# A minibinder against a Streptomyces Uma2 family endonuclease

The binder covered an alanine-rich helix near the target's N-terminus, the loop after it, and the exposed edge of a β-strand. The target was a Uma2 family endonuclease from Streptomyces, possibly a single domain of it. All structures and binding changes here came from computer prediction rather than experiment.

Target sequence: MDASVAAAFDAFDAAAPEGWRVELIEGKIHVVPPANGEHEEIVSEVTGQVRDHRKDYGRYTGLGLHVPGASDTGKVIPDLVIAPKGSFADDQRYHDPAPVVLVGEVTSESTAANDRGPKLRGYARAGIPCYLLIDREAGTVIVYSEPSEDRYTRAAEIEISKTVALPEPLGFDLDTSRF

Starting binder: MIEIEFPDGGTIEIEISPEDFKKYSSKGSEKGLKEFLEYILKELKRVFKEVVKKGLFDSEKEIKQVEKFLDHFEDFLEEFKGVDSFEDFLKLFR

In silico complex, binder last:
Amino acid sequence: MDASVAAAFDAFDAAAPEGWRVELIEGKIHVVPPANGEHEEIVSEVTGQVRDHRKDYGRYTGLGLHVPGASDTGKVIPDLVIAPKGSFADDQRYHDPAPVVLVGEVTSESTAANDRGPKLRGYARAGIPCYLLIDREAGTVIVYSEPSEDRYTRAAEIEISKTVALPEPLGFDLDTSRF
Amino acid sequence: MIEIEFPDGGTIEIEISPEDFKKYSSKGSEKGLKEFLEYILKELKRVFKEVVKKGLFDSEKEIKQVEKFLDHFEDFLEEFKGVDSFEDFLKLFR
């Protein structure tokens, strides 16, 4: 990673106003304003369904992950991270993605391109078994699975309002009727 | 090249050569880092002003969001004090 980019990222991350996120994705620094209420209602609904079906998993919002880029390591804060409880009981902001079983993103107009491209590639490179993309601009929910290099080899796409199966280890049908 | 993407999807690019960065890094940890970050802020403000004049932001809301972020970054730098390393400085904030 370019030392100048790393220094700039660290400073922006430290200086960011409360509720803002600063991410490093494939060598580019992204400055992201706080999410709105509609976005947060969807995240709340997903976490609720995961809790109802799999109480043994932690449901994390605002948790940072180290995510491989093409030639460097990025730093991403997914809208949702699912991993066994206790996976991140430490004082770090960014974590090794190894225990993660699912990451979720809820798109906005300003973030959708990153969610469909650079983030998808990074999550696949990290070997994260499931990427849940709630693409509000397209009106769809996509469950990506079977990561291989920088892509997922399996995708299940449905219209928002339908159900979609989450792969093992979660192994339940996600109901998107309240999205 | 440092590329920074803001909420409207626009990218602000800041040129810094390895030689220019070496100037900052060779001055010692605190002084070099502060001068580097002051350069970054100065260039962000300059480019942002040009992008706004050219009408390249989609809305006044997004302009205000970028202005808010830059104001916070400037405040951060004004409170930046002598520390042995950038990591030590971050620990004081966290």

The 94-residue binder began with its first strand paired to target I29 and V31, and hydrophobic side chains from its helices around target A11 and F12. Each mutant was built from and compared with the baseline, the best design up to that point.

## The strand edge and its flanks

M1->R with E5->N was predicted to be helpful. In the binder's first strand, N5 kept the glutamate's hydrogen bonds to target I29, H30 and V31, while the salt bridge to target K28 passed to binder E3. At the binder's tip, the old methionine had grazed target V5, and the arginine grazed G27. Neither mutation could be credited alone, and both entered the baseline.

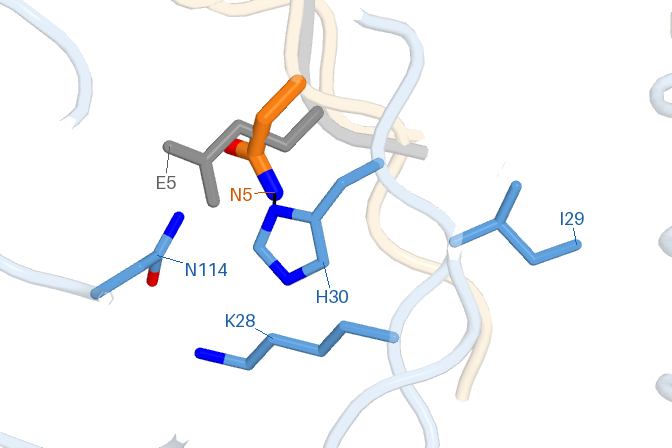
E5->N beside target K28, I29, H30 and N114, with the old side chain gray, the new one orange and target residues blue. These views use one predicted model apiece and draw its polar contacts as dashes; some don't hold up in repeat predictions, and the text doesn't count them.

Q65->K with F93->D was predicted to bind much worse. Position 65, in the binder's third helix, still lay against target W20, but position 93, in the fourth, lost its contact with target A14. An aspartate is a poor partner for a methyl group, which may explain the drop, though the lysine could have contributed.

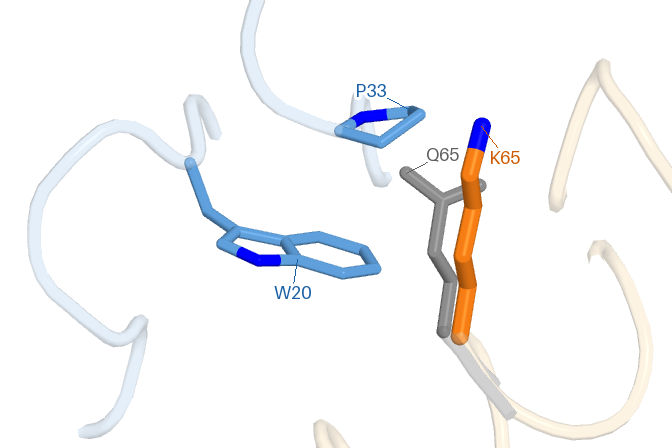
Q65->K with target W20 and P33.

E3->I was predicted to be harmful. Isoleucine preserved the backbone pairing with target I29 and still touched K28, but could not form a salt bridge. The negative charge probably mattered in this arrangement.

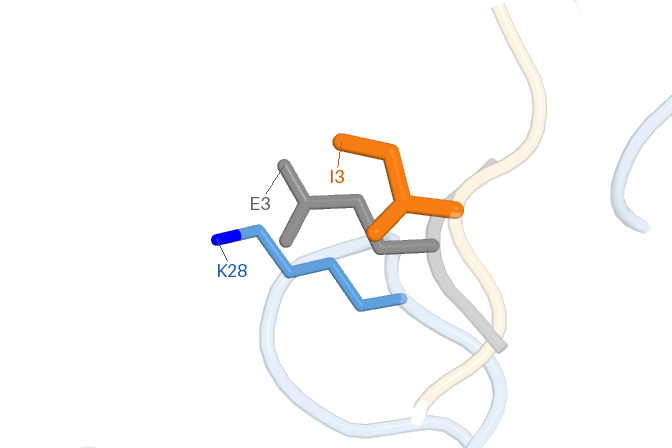
E3->I next to target K28.

The prediction for E3->Y with Q65->M was also worse binding. Binder M65 reached target P33 as well as W20, while Y3 rested against target K28 without the salt bridge. Both replacements of E3 thus pointed to the lost charge pair, although this mutant did not isolate it.

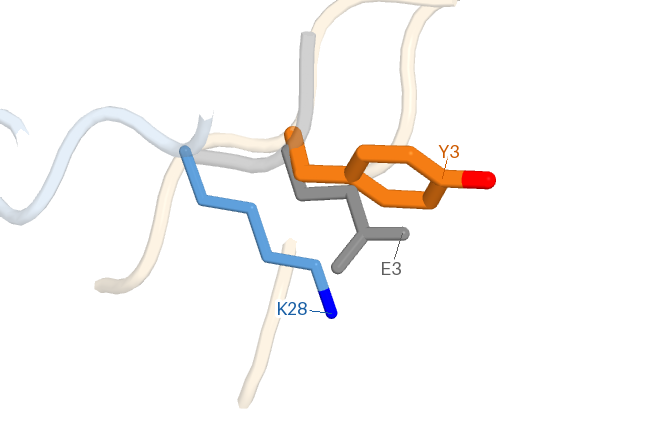
E3->Y next to target K28.

## The target's helix and the following loop

R1->Y with S29->Q was predicted to be very harmful. Binder R1 had only brushed target G27, and S29, in the binder's second helix, had only brushed target M1 and D2. The mutant could not be placed reliably on the target, a result those faint contacts did not explain.

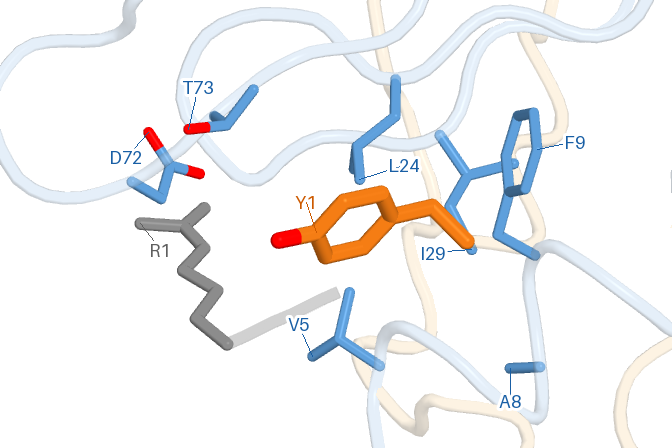
R1->Y overlaid on the earlier pose, with target V5, A8, F9, L24, I29, D72 and T73.

F69->K was predicted to bind far worse. From the binder's third helix, the phenylalanine had filled a hydrophobic patch formed by target F12, A16, P17, W20 and V31. With lysine, no dependable binding arrangement emerged, probably because burying a charge there is costly.

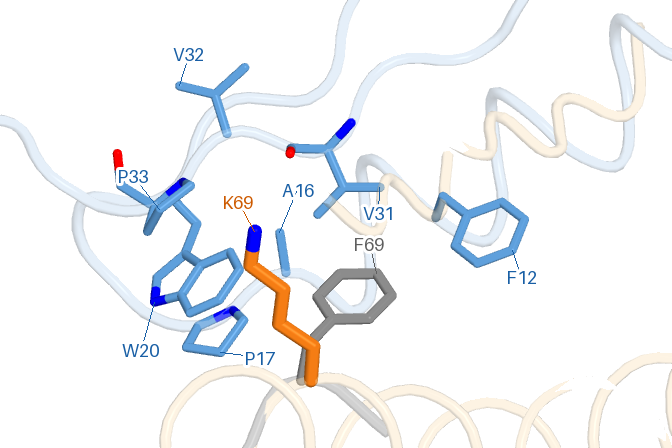
F69->K overlaid on the earlier pose, with target F12, A16, P17, W20, V31, V32 and P33.

Combining F21->Y and F76->W was predicted to be strongly harmful. F21, in the binder's first helix, had touched target S4 and V5, and F76, in its third, had covered A11, A14 and A15. The mutant's position was uncertain. An added hydroxyl or a larger ring may have spoiled the close fit against these small residues.

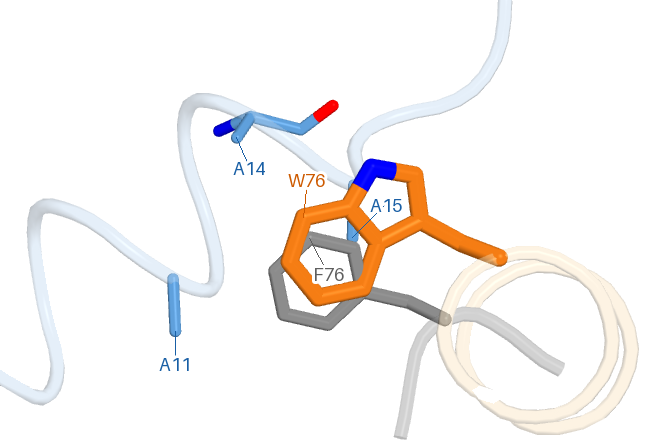
F76->W with target A11, A14 and A15.

S29->I with F36->I was predicted to bind much worse. Both sat in the binder's second helix, where S29 had skimmed target M1 and D2 and F36 had leaned on target A3. No trustworthy complex resulted. Shorter, β-branched isoleucine might have lacked the ring's reach or strained the helix.

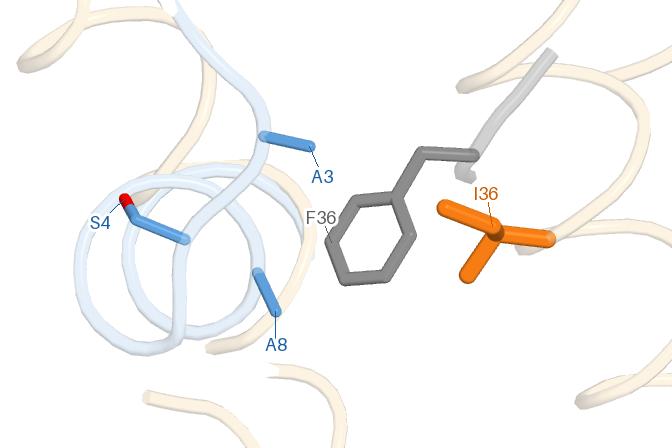
F36->I overlaid on the earlier pose, with target A3, S4 and A8.

L90->F came out as very harmful in the prediction. In the binder's fourth helix, leucine had touched target D10, and phenylalanine reached A11 and A14 too. Contacts near the target's N-terminus rearranged, including loss of the hydrogen bond from binder E30 to target M1. The larger ring may have nudged the binder out of its fit.

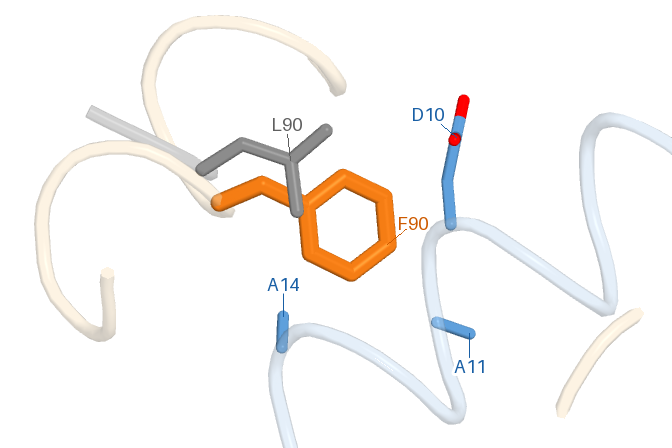
L90->F with target D10, A11 and A14.

## The binder's hairpin and the hydrophobic patch

F6->Y was predicted to bind better, and it became the baseline. The phenylalanine, in the loop after the binder's first strand, had lain against target W20 and V31. The tyrosine made no lasting target contact, and the binder shifted so that its second strand paired with the target. Binder I12 now hydrogen-bonded to the backbone of target V31, binder T11 bonded to target S110, and binder E3 left target K28. The hydroxyl may have disfavored the old packing, with the benefit coming from the new arrangement.

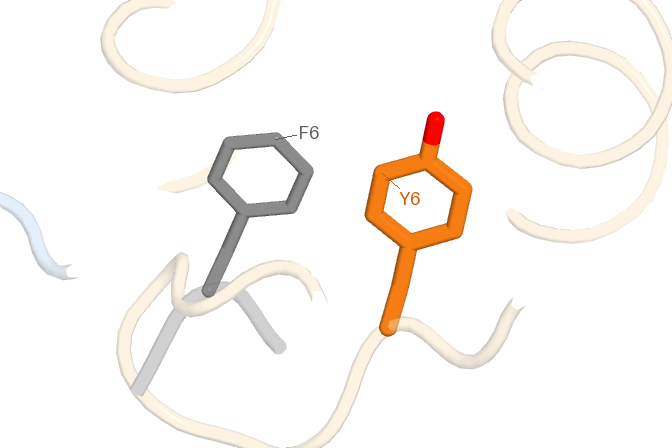
F6->Y with the earlier binder overlaid on the mutant's pose and no target residue near enough to draw.

E13->P was predicted to be severely harmful. The glutamate, in the binder's second strand, had rested on target H30, and the proline mutant had no reliable placement. Proline lacks a backbone NH and fits strands poorly, so it probably distorted the pairing edge.

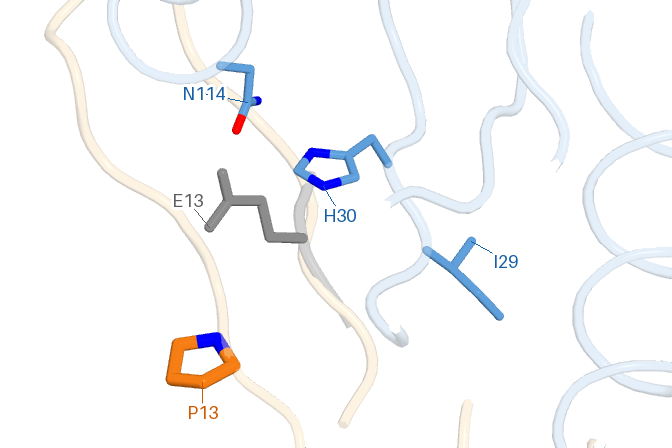
E13->P overlaid on the earlier pose, with target I29, H30 and N114.

I14->A with I16->L was predicted to bind far worse. Binder I14 had paired with the backbone of target I29 and packed against I29 and F12, while I16, in the next loop, had touched target V5. Neither replacement held a contact. Losing hydrophobic bulk at position 14 was a plausible cause, but was not tested alone.

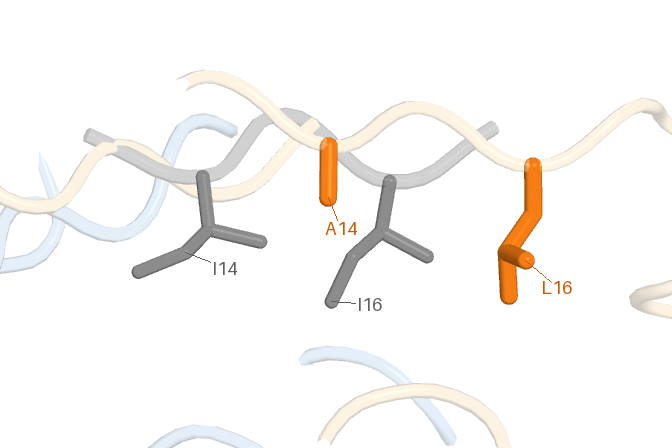
I14->A and I16->L with the earlier binder overlaid on the mutant's pose and no target residue near enough to draw.

F69->K, applied to this baseline, was again predicted to be very harmful. Binder F69 had still occupied the patch around target F12 and W20. The lysine made no persistent contact and the binder sat differently, suggesting that both strand pairings relied on this hydrophobic anchor.

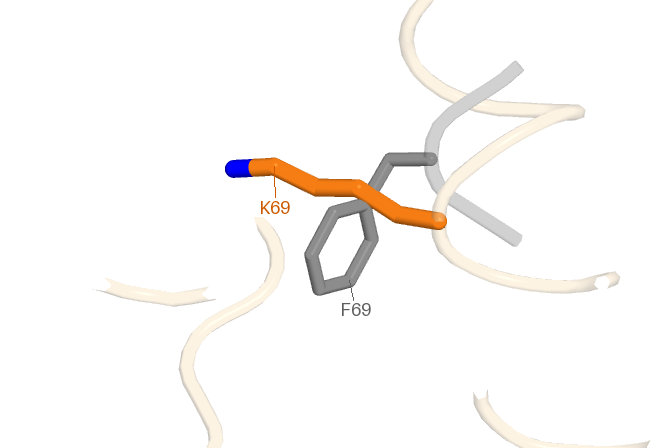
F69->K with the earlier binder overlaid on the mutant's pose and no target residue near enough to draw.

## The loop at target E109 and S110

G10->F with D58->K was predicted to bind worse. Both lay in binder loops. F10 packed against target P33, which the glycine had only grazed, and K58 turned a like-charge approach to target E109 into a salt bridge. These favorable-looking contacts did not explain the result, but the hairpin turn may have needed glycine's flexibility.

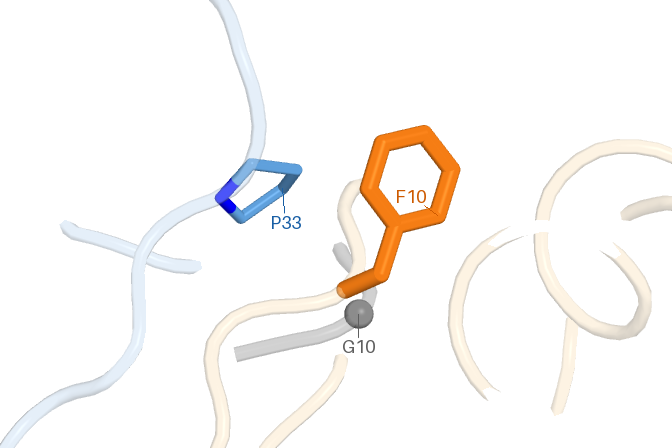
G10->F beside target P33.

R1->M with D8->S was predicted to be helpful, and both were carried forward. Binder position 1 had no steady target contact with either side chain. In the hairpin loop, binder D8 had sat near the likewise negative target E109, whereas serine lightly touched E109 and S110. Relief of that repulsion was the likelier cause, though it was not isolated.

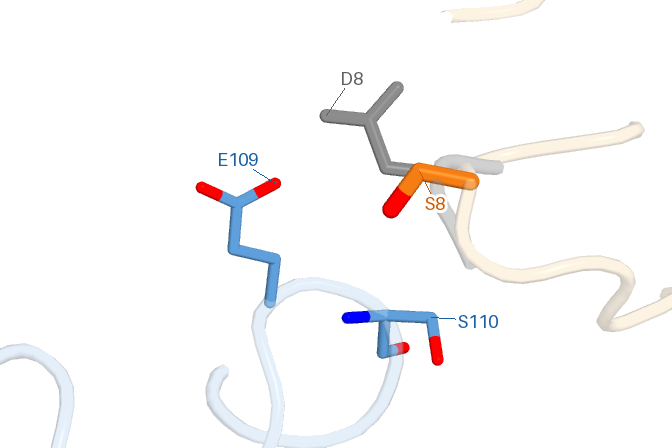
D8->S with target E109 and S110.

S8->P with F93->L was predicted to be harmless, with about the same binding, and was not kept. Binder P8 packed against target E109 and formed a backbone hydrogen bond with S110, while binder L93 retained only a trace of the phenylalanine's contact with target A14. A gain and a loss may have cancelled, or neither mattered much.

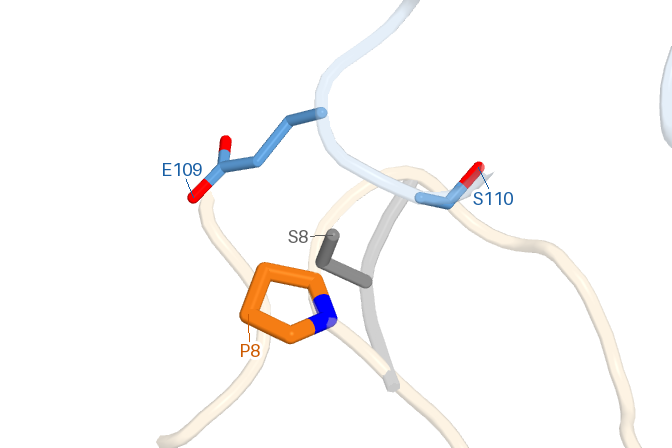
S8->P with target E109 and S110.

## The complex as a whole

The best design was the R1->M, D8->S mutant. With methionine restored, it differed from the start by E5->N, F6->Y and D8->S. It was predicted to bind far better than the starting binder, with a confidently modelled interface.

Final binder: MIEINYPSGGTIEIEISPEDFKKYSSKGSEKGLKEFLEYILKELKRVFKEVVKKGLFDSEKEIKQVEKFLDHFEDFLEEFKGVDSFEDFLKLFR

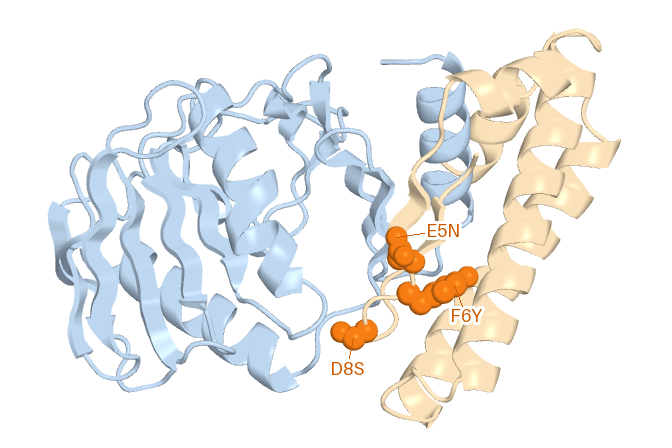
The final complex, with the target pale blue, the binder pale orange and side chains that differ from the start as orange spheres.

## What the target wanted

The predictions favored a binder strand paired with target I29 and V31, carrying hydrophobic I12 and I14 and no proline between them. The best-supported anchor was binder F69, in the patch around target F12 and W20, where lysine was strongly disfavored in both arrangements.

Along the target's helix, they favored keeping the binder's existing hydrophobic side chains: F21 and F36 at target S4, I40 and L44 at F12, and L37, F73, F76, F86, L90 and F93 around D10 to A15. Mutants that enlarged positions 76 or 90, or charged position 93, fared poorly.

At the margins, the predictions favored an uncharged binder residue 8 near target E109, and keeping glycine at binder position 10 looked safer than adding bulk. An acid at binder position 3 was favored while it faced target K28. Extra contacts alone did not ensure better predicted binding.